Student: The target is a carrier domain-containing protein from Bacillota: MKRQEQVTMIVAGLTRIPAAELSPGTDIFESRLLTSLGLLELVSRLETEFNIIILPEELIHENFASIETIIGFVDGKLAEAS

The starting minibinder is: KKKKKKKKKKSKEEIRKRILKFPPDNLEDLEEEIEELKAKIKELKEKIEELEEEDEENEEELEHYKRLYEKAEALVDFKEDILEEAKQ

Predicted complex (target, then binder):
């Protein structure tokens, strides 16, 4: 199972946009698809889905701007856990 | 002489600048987000209290919500600072 599919499904559930209609490069927060409350829900889901810990200081645009950047962030967290 | 390595300096201001931002030109939306986060913080406090009353079966779940509570507080602190600066 590819990590991209997992992240896309999480974002689709939070934005209420079907996964097939989400562009992996679309900026989720500048496009206002999610708010700050949505960010907390996204982080909660990523932590439980991938069994990682996301710190408050990591809540920056670079880490969560789009599906593509979220995948890279999660991959980095998982590499650290290994 | 060799270049100095940058010393890692963590300060409240550096963390504030790196916390996820929305465009600041919509202050009414910022106020609404702050109120939504404060309501979420109340929900998280209630959930944490509920879990603390149970036996130790749910320690992982309790830790998860405590970490989420800390993230919500950090976001509120940051956004309240932005709001106060905009009012000056």
């Amino acid at each position: 199972m590819k990590r991209q599919e997992q992240v896309t499904m999480i974002v689709a559930g939070l934005t209420r946009i079907p996964a097939a209609e989400l562009s992996p490069g679309t900026d989720i927060f500048e496009s206002r698809l999610l708010t700050s409350l949505g960010l907390l829900e996204l982080v909660s889901r990523l932590e439980t889905e991938f069994n990682i810990i996301i710190l408050p200081e990591e809540l920056i645009h670079e880490n969560f701007a789009s599906i593509e950047t979220i995948i890279g962030f999660v991959d980095g967290k998982l590499a650290e856990a290994s | 002489k060799k270049k100095k390595k940058k010393k890692k300096k963590k300060s409240k201001e550096e963390i504030r600048k790196r916390i996820l931002k929305f465009p600041p030109d919509n202050l009414e939306d910022l106020e609404e987000e702050i109120e939504e986060l404060k309501a979420k913080i109340k929900e998280l406090k209630e959930k944490i209290e509920e879990l603390e009353e149970e036996d130790e079966e749910n320690e992982e779940e309790l830790e998860h919500y405590k970490r989420l509570y800390e993230k919500a507080e950090a976001l509120v602190d940051f956004k309240e600072d932005i709001l106060e600066e905009a009012k000056q």

How does it sit?

Tutor: Three binder helices meet the target. In the first, L20 and F22 lie against target F29 and nearby residues. In the second, E33 hydrogen-bonds to target S36. The third lays L68, A72 and L75 over target L40, while its R67 and K71 form salt bridges with target E47. All structures and binding outcomes here are computed, not measured.

Student: What does A to V at position 72 do?

Tutor: Predicted affinity is lower. Valine touches target L40 just as alanine does, while binder L20 and F22 lose contacts. The branched side chain may nudge the helices out of place.

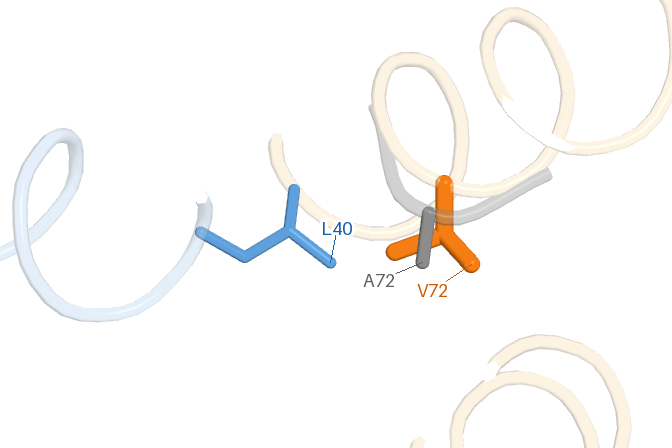
A to V at position 72 beside target L40, with the old side chain gray, the new one orange and the target blue. Dashes in these pictures mark polar contacts in a single prediction; only those that persist from model to model count as bonds in the text.

Student: And F to L at position 22?

Tutor: Predicted affinity is about the same. The ring reaches target F29, L34, T35 and S36, whereas leucine keeps only F29, so those extra contacts seem to add little here. The starting design remains the running best.

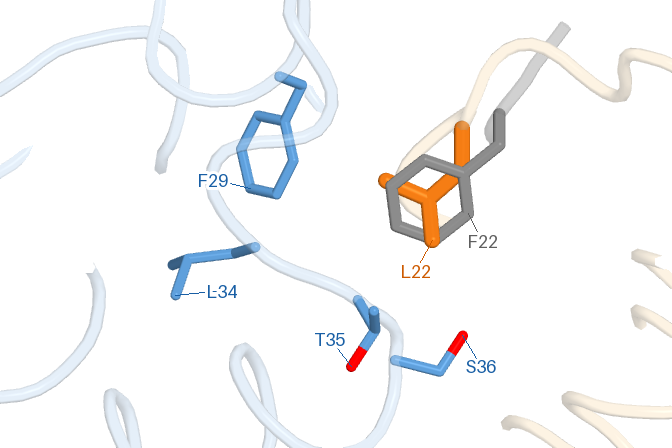
F to L at position 22, with target F29, L34, T35 and S36.

Student: What about R to E at position 18?

Tutor: There is little change in predicted affinity. Arginine only grazes target I60, H61 and E62. Glutamate rests on I60 but brings negative charge near E62, perhaps offset by a new salt bridge from binder K10 to E62.

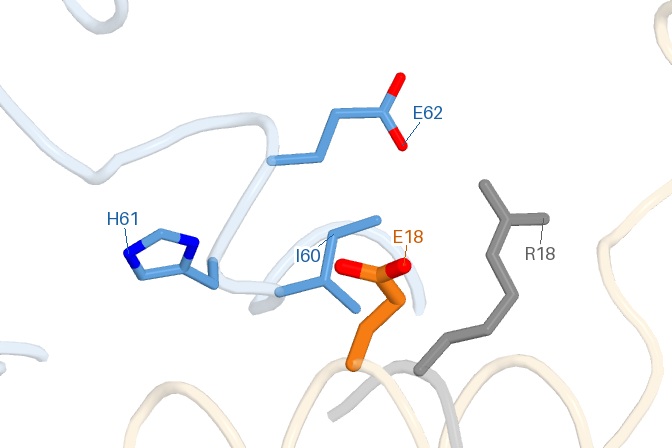
R to E at position 18, with target I60, H61 and E62.

Student: Suppose we combine I to T at position 19 with K to L at position 40?

Tutor: Predicted affinity is lower, and the binder adopts a different pose. Position 19 moves from the edge of target L59 and I60 to R32 and L34, and leucine adds target S36 to lysine's contact with L37. Neither substitution can be blamed separately.

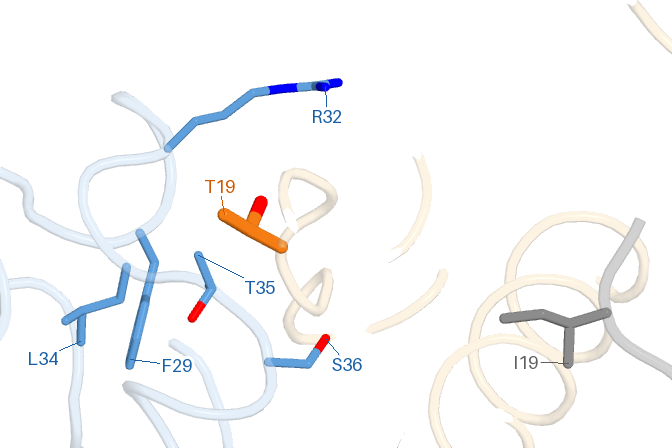
I to T at position 19, with the old binder laid onto the new pose and target F29, R32, L34, T35 and S36 drawn.

Student: How about K to Y at position 40 with K to M at position 79?

Tutor: This variant has higher predicted affinity and becomes the running best. Tyrosine covers target L37 and L40, where lysine reaches only L37. Methionine replaces a hydrogen bond to target S36 with packing. Less charge beside these leucines plausibly helps, but the credit belongs to the pair.

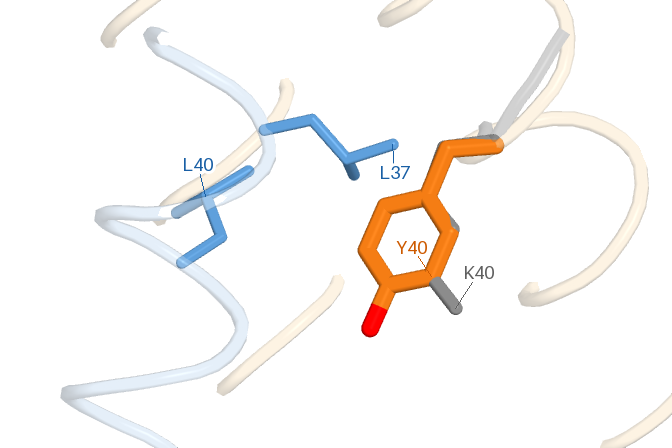
K to Y at position 40, with target L37 and L40.

Student: From there, E to D at position 33?

Tutor: Predicted affinity holds steady, so glutamate stays. Both acids hydrogen-bond to the side chain and backbone of target S36. Aspartate gives up packing on target T35 but gains a salt bridge with R32.

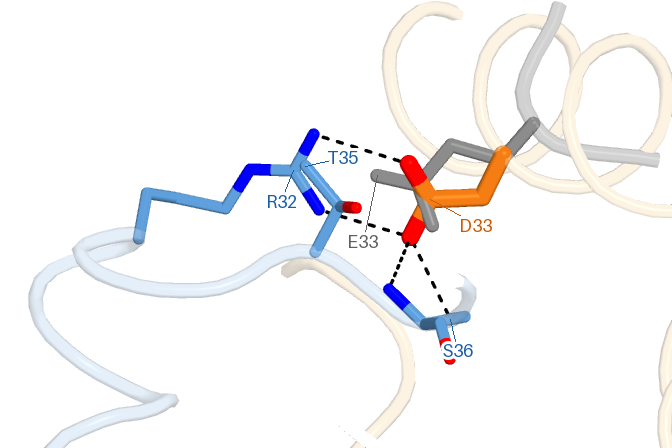
E to D at position 33, with target R32, T35 and S36.

Student: And E to A at position 33?

Tutor: That gives lower predicted affinity. Alanine's methyl group cannot make either hydrogen bond to target S36, and the pose shifts. The acid probably anchors this helix.

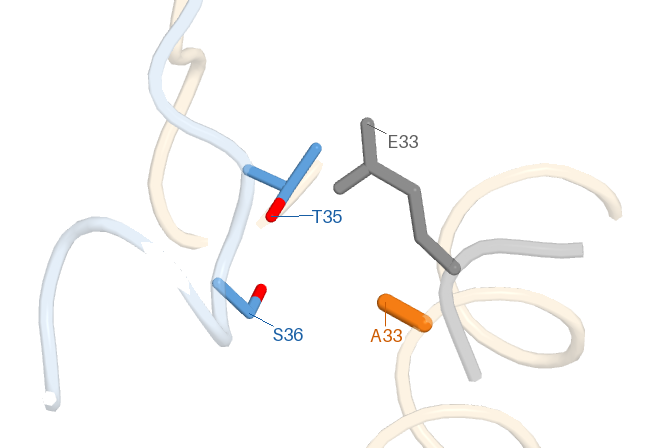
E to A at position 33, with target T35 and S36.

Student: What happens with E to R at position 60?

Tutor: Predicted affinity is far lower, and no reliable binding arrangement emerges. This third-helix glutamate has no consistent contact with the target, so the contacts don't explain the loss.

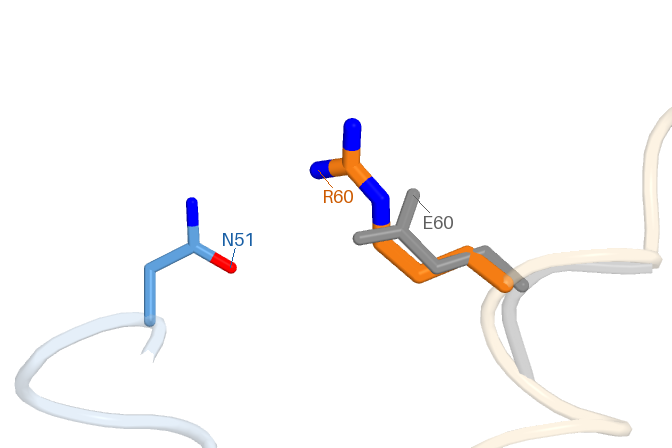
E to R at position 60, with target N51.

Student: What about R to Q at position 18?

Tutor: Predicted affinity is essentially unchanged, and arginine stays. It has no lasting target contact in the running best, and glutamine merely brushes target I60 and H61. Charge here seems unimportant in this pose.

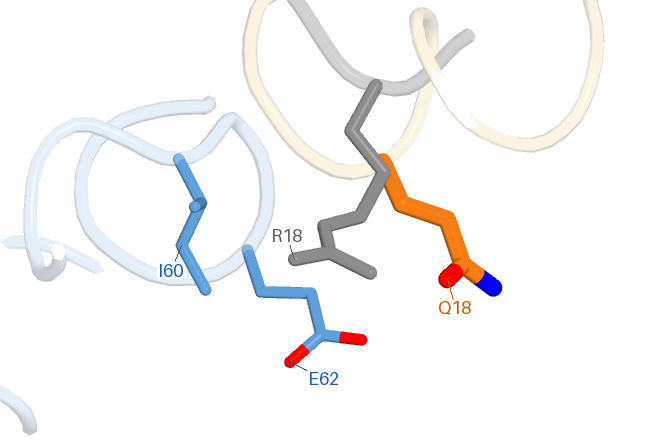
R to Q at position 18, with target I60 and E62.

Student: And E to K at position 33?

Tutor: The variant has much lower predicted affinity, and its placement is uncertain. Lysine cannot accept hydrogen bonds from target S36 as the acids can, and its positive charge may be repelled by target R32.

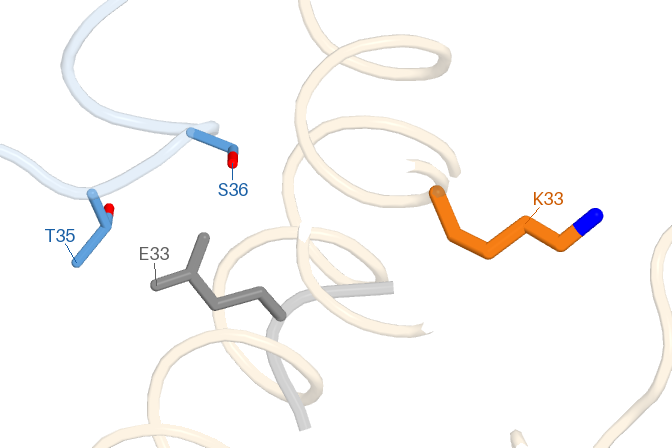
E to K at position 33, with the variant laid onto the earlier pose beside target T35 and S36.

Student: How do D to S at position 25 and E to D at position 36 fare together?

Tutor: They leave predicted affinity about level and are not kept. Binder D25 only skims target R32, and binder E36 skims T35 and L37. The replacements lose these contacts, but there is apparently little to lose.

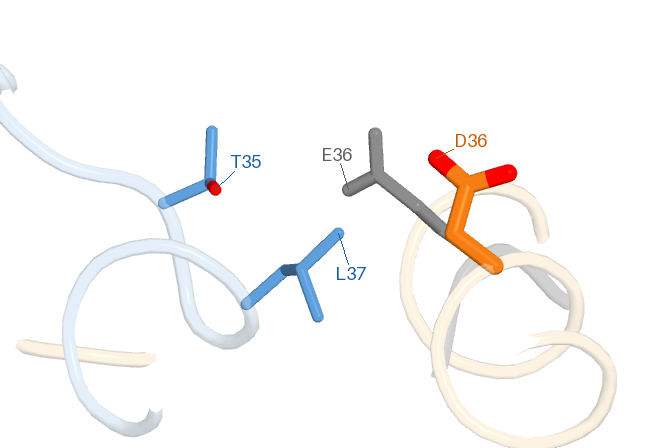
E to D at position 36, with target T35 and L37.

Student: What about E to K at position 33 with Y to F at position 40?

Tutor: Predicted affinity is far lower, with no dependable pose. The acid that bonds to target S36 is gone, and the ring that lay on target L37 and L40 loses its hydroxyl. Lysine alone already causes a large drop, so we learn little about phenylalanine.

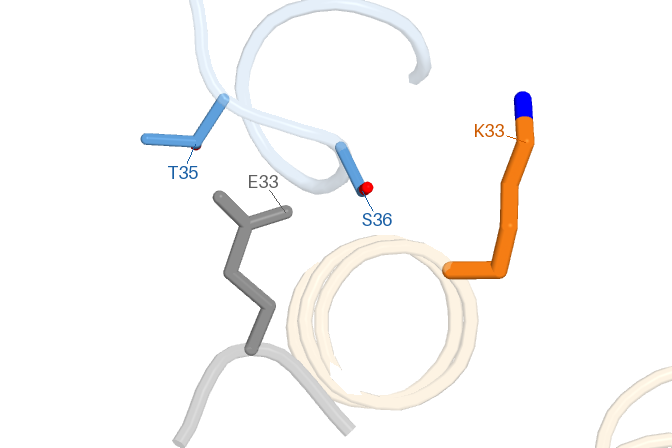
E to K at position 33, with this double variant laid onto the earlier pose beside target T35 and S36.

Student: And I to M at position 19?

Tutor: Predicted affinity is higher, making this the running best. Isoleucine hardly reaches target L59, while the longer, flexible methionine settles on L59 and I60. Binder R18 also gains a backbone hydrogen bond with target H61 and a salt bridge with E62, suggesting that the first helix sits more snugly.

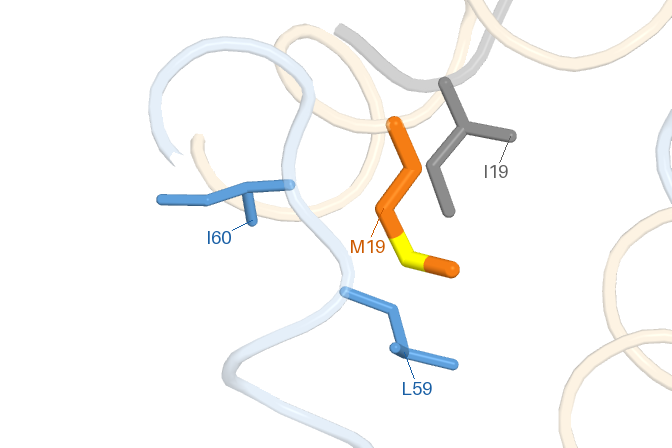
I to M at position 19, with target L59 and I60.

Student: What does K to S at position 71 do?

Tutor: It gives higher predicted affinity and is carried forward. Lysine touches target V43, P56 and L59 and bonds to E47 and the I54 backbone; serine keeps only P56. However, binder R67 now pairs with E47, H64 packs against it, and L68 reaches V43. A small residue may let its neighbours fit better.

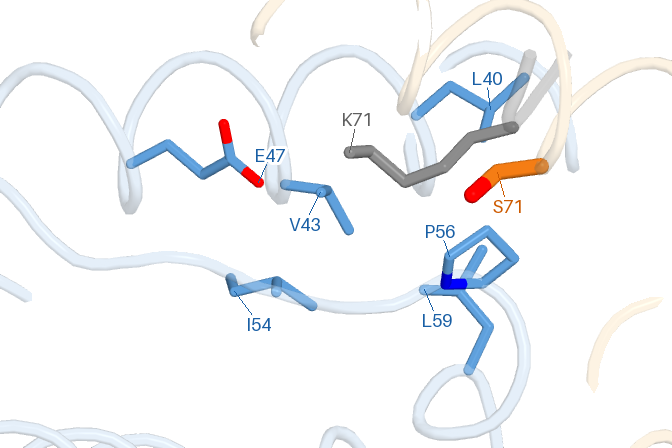
K to S at position 71, with target L40, V43, E47, I54, P56 and L59.

Student: Then S to I at position 71?

Tutor: Predicted affinity is much lower, so serine stays. Isoleucine adds target L40 and L59 to the P56 contact, but binder R18 and K21 lose their hold on target H61, and K21 its salt bridge with E30. Branched bulk here may displace the first helix.

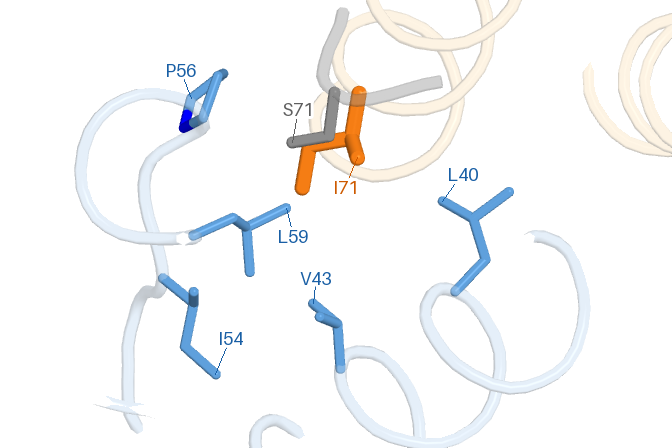
S to I at position 71, with target L40, V43, I54, P56 and L59.

Student: And P to F at position 23?

Tutor: The result is higher predicted affinity, and phenylalanine is kept. In this loop after the first helix, proline's backbone hydrogen-bonds to target R32, whereas phenylalanine packs against S36. The added surface or a freer backbone could be responsible.

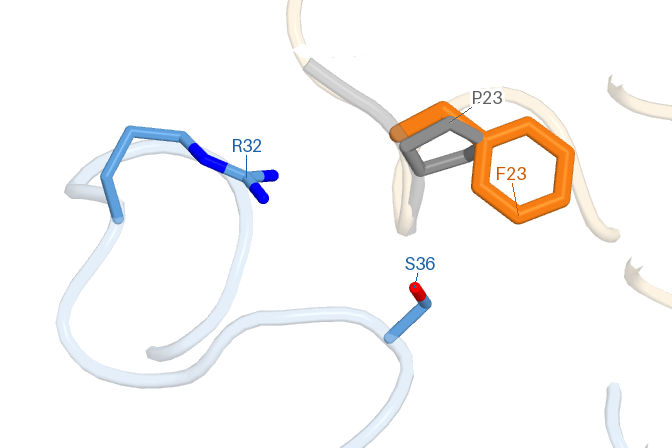
P to F at position 23, with target R32 and S36.

Student: Which design is best overall?

Tutor: That one, carrying M19, F23, Y40, S71 and M79. Its predicted affinity is far higher than the starting design's, and its interface is modelled with confidence.

Its sequence is: KKKKKKKKKKSKEEIRKRMLKFFPDNLEDLEEEIEELKAYIKELKEKIEELEEEDEENEEELEHYKRLYESAEALVDFMEDILEEAKQ

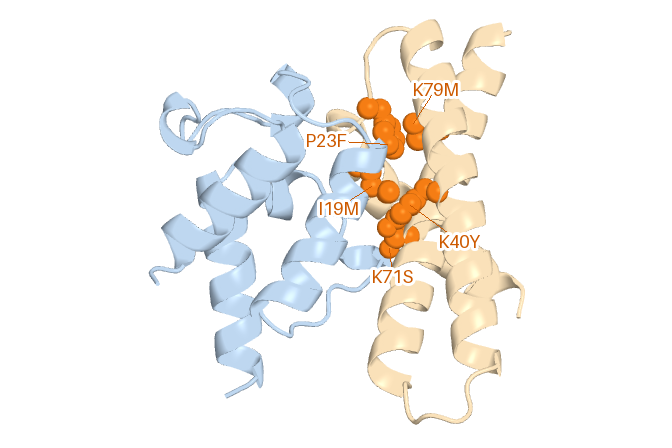
The final complex, with the target pale blue, the binder pale orange and side chains that differ from the start as orange spheres.

Student: So what does this target want from a binder?

Tutor: The predictions favor an acid at binder position 33, either glutamate or aspartate, to bond with target S36. They favor nonpolar cover for two patches: binder Y40, L68 and L75 over target L37, L40 and V43, and binder M19 and F22 over target F29, L59 and I60. Binder F23 and M79 pack on target S36, though M79 is only assessed together with Y40. Around the edges, binder R18, K21 and R67 pair with target E62, E30 and E47.

The predictions also favor small residues at binder positions 71 and 72, so avoid isoleucine at 71 and valine at 72. They likewise argue against alanine or lysine at 33 and arginine at 60. A side chain that touches more of the target can still lower predicted affinity, so judge it by how the whole binder sits.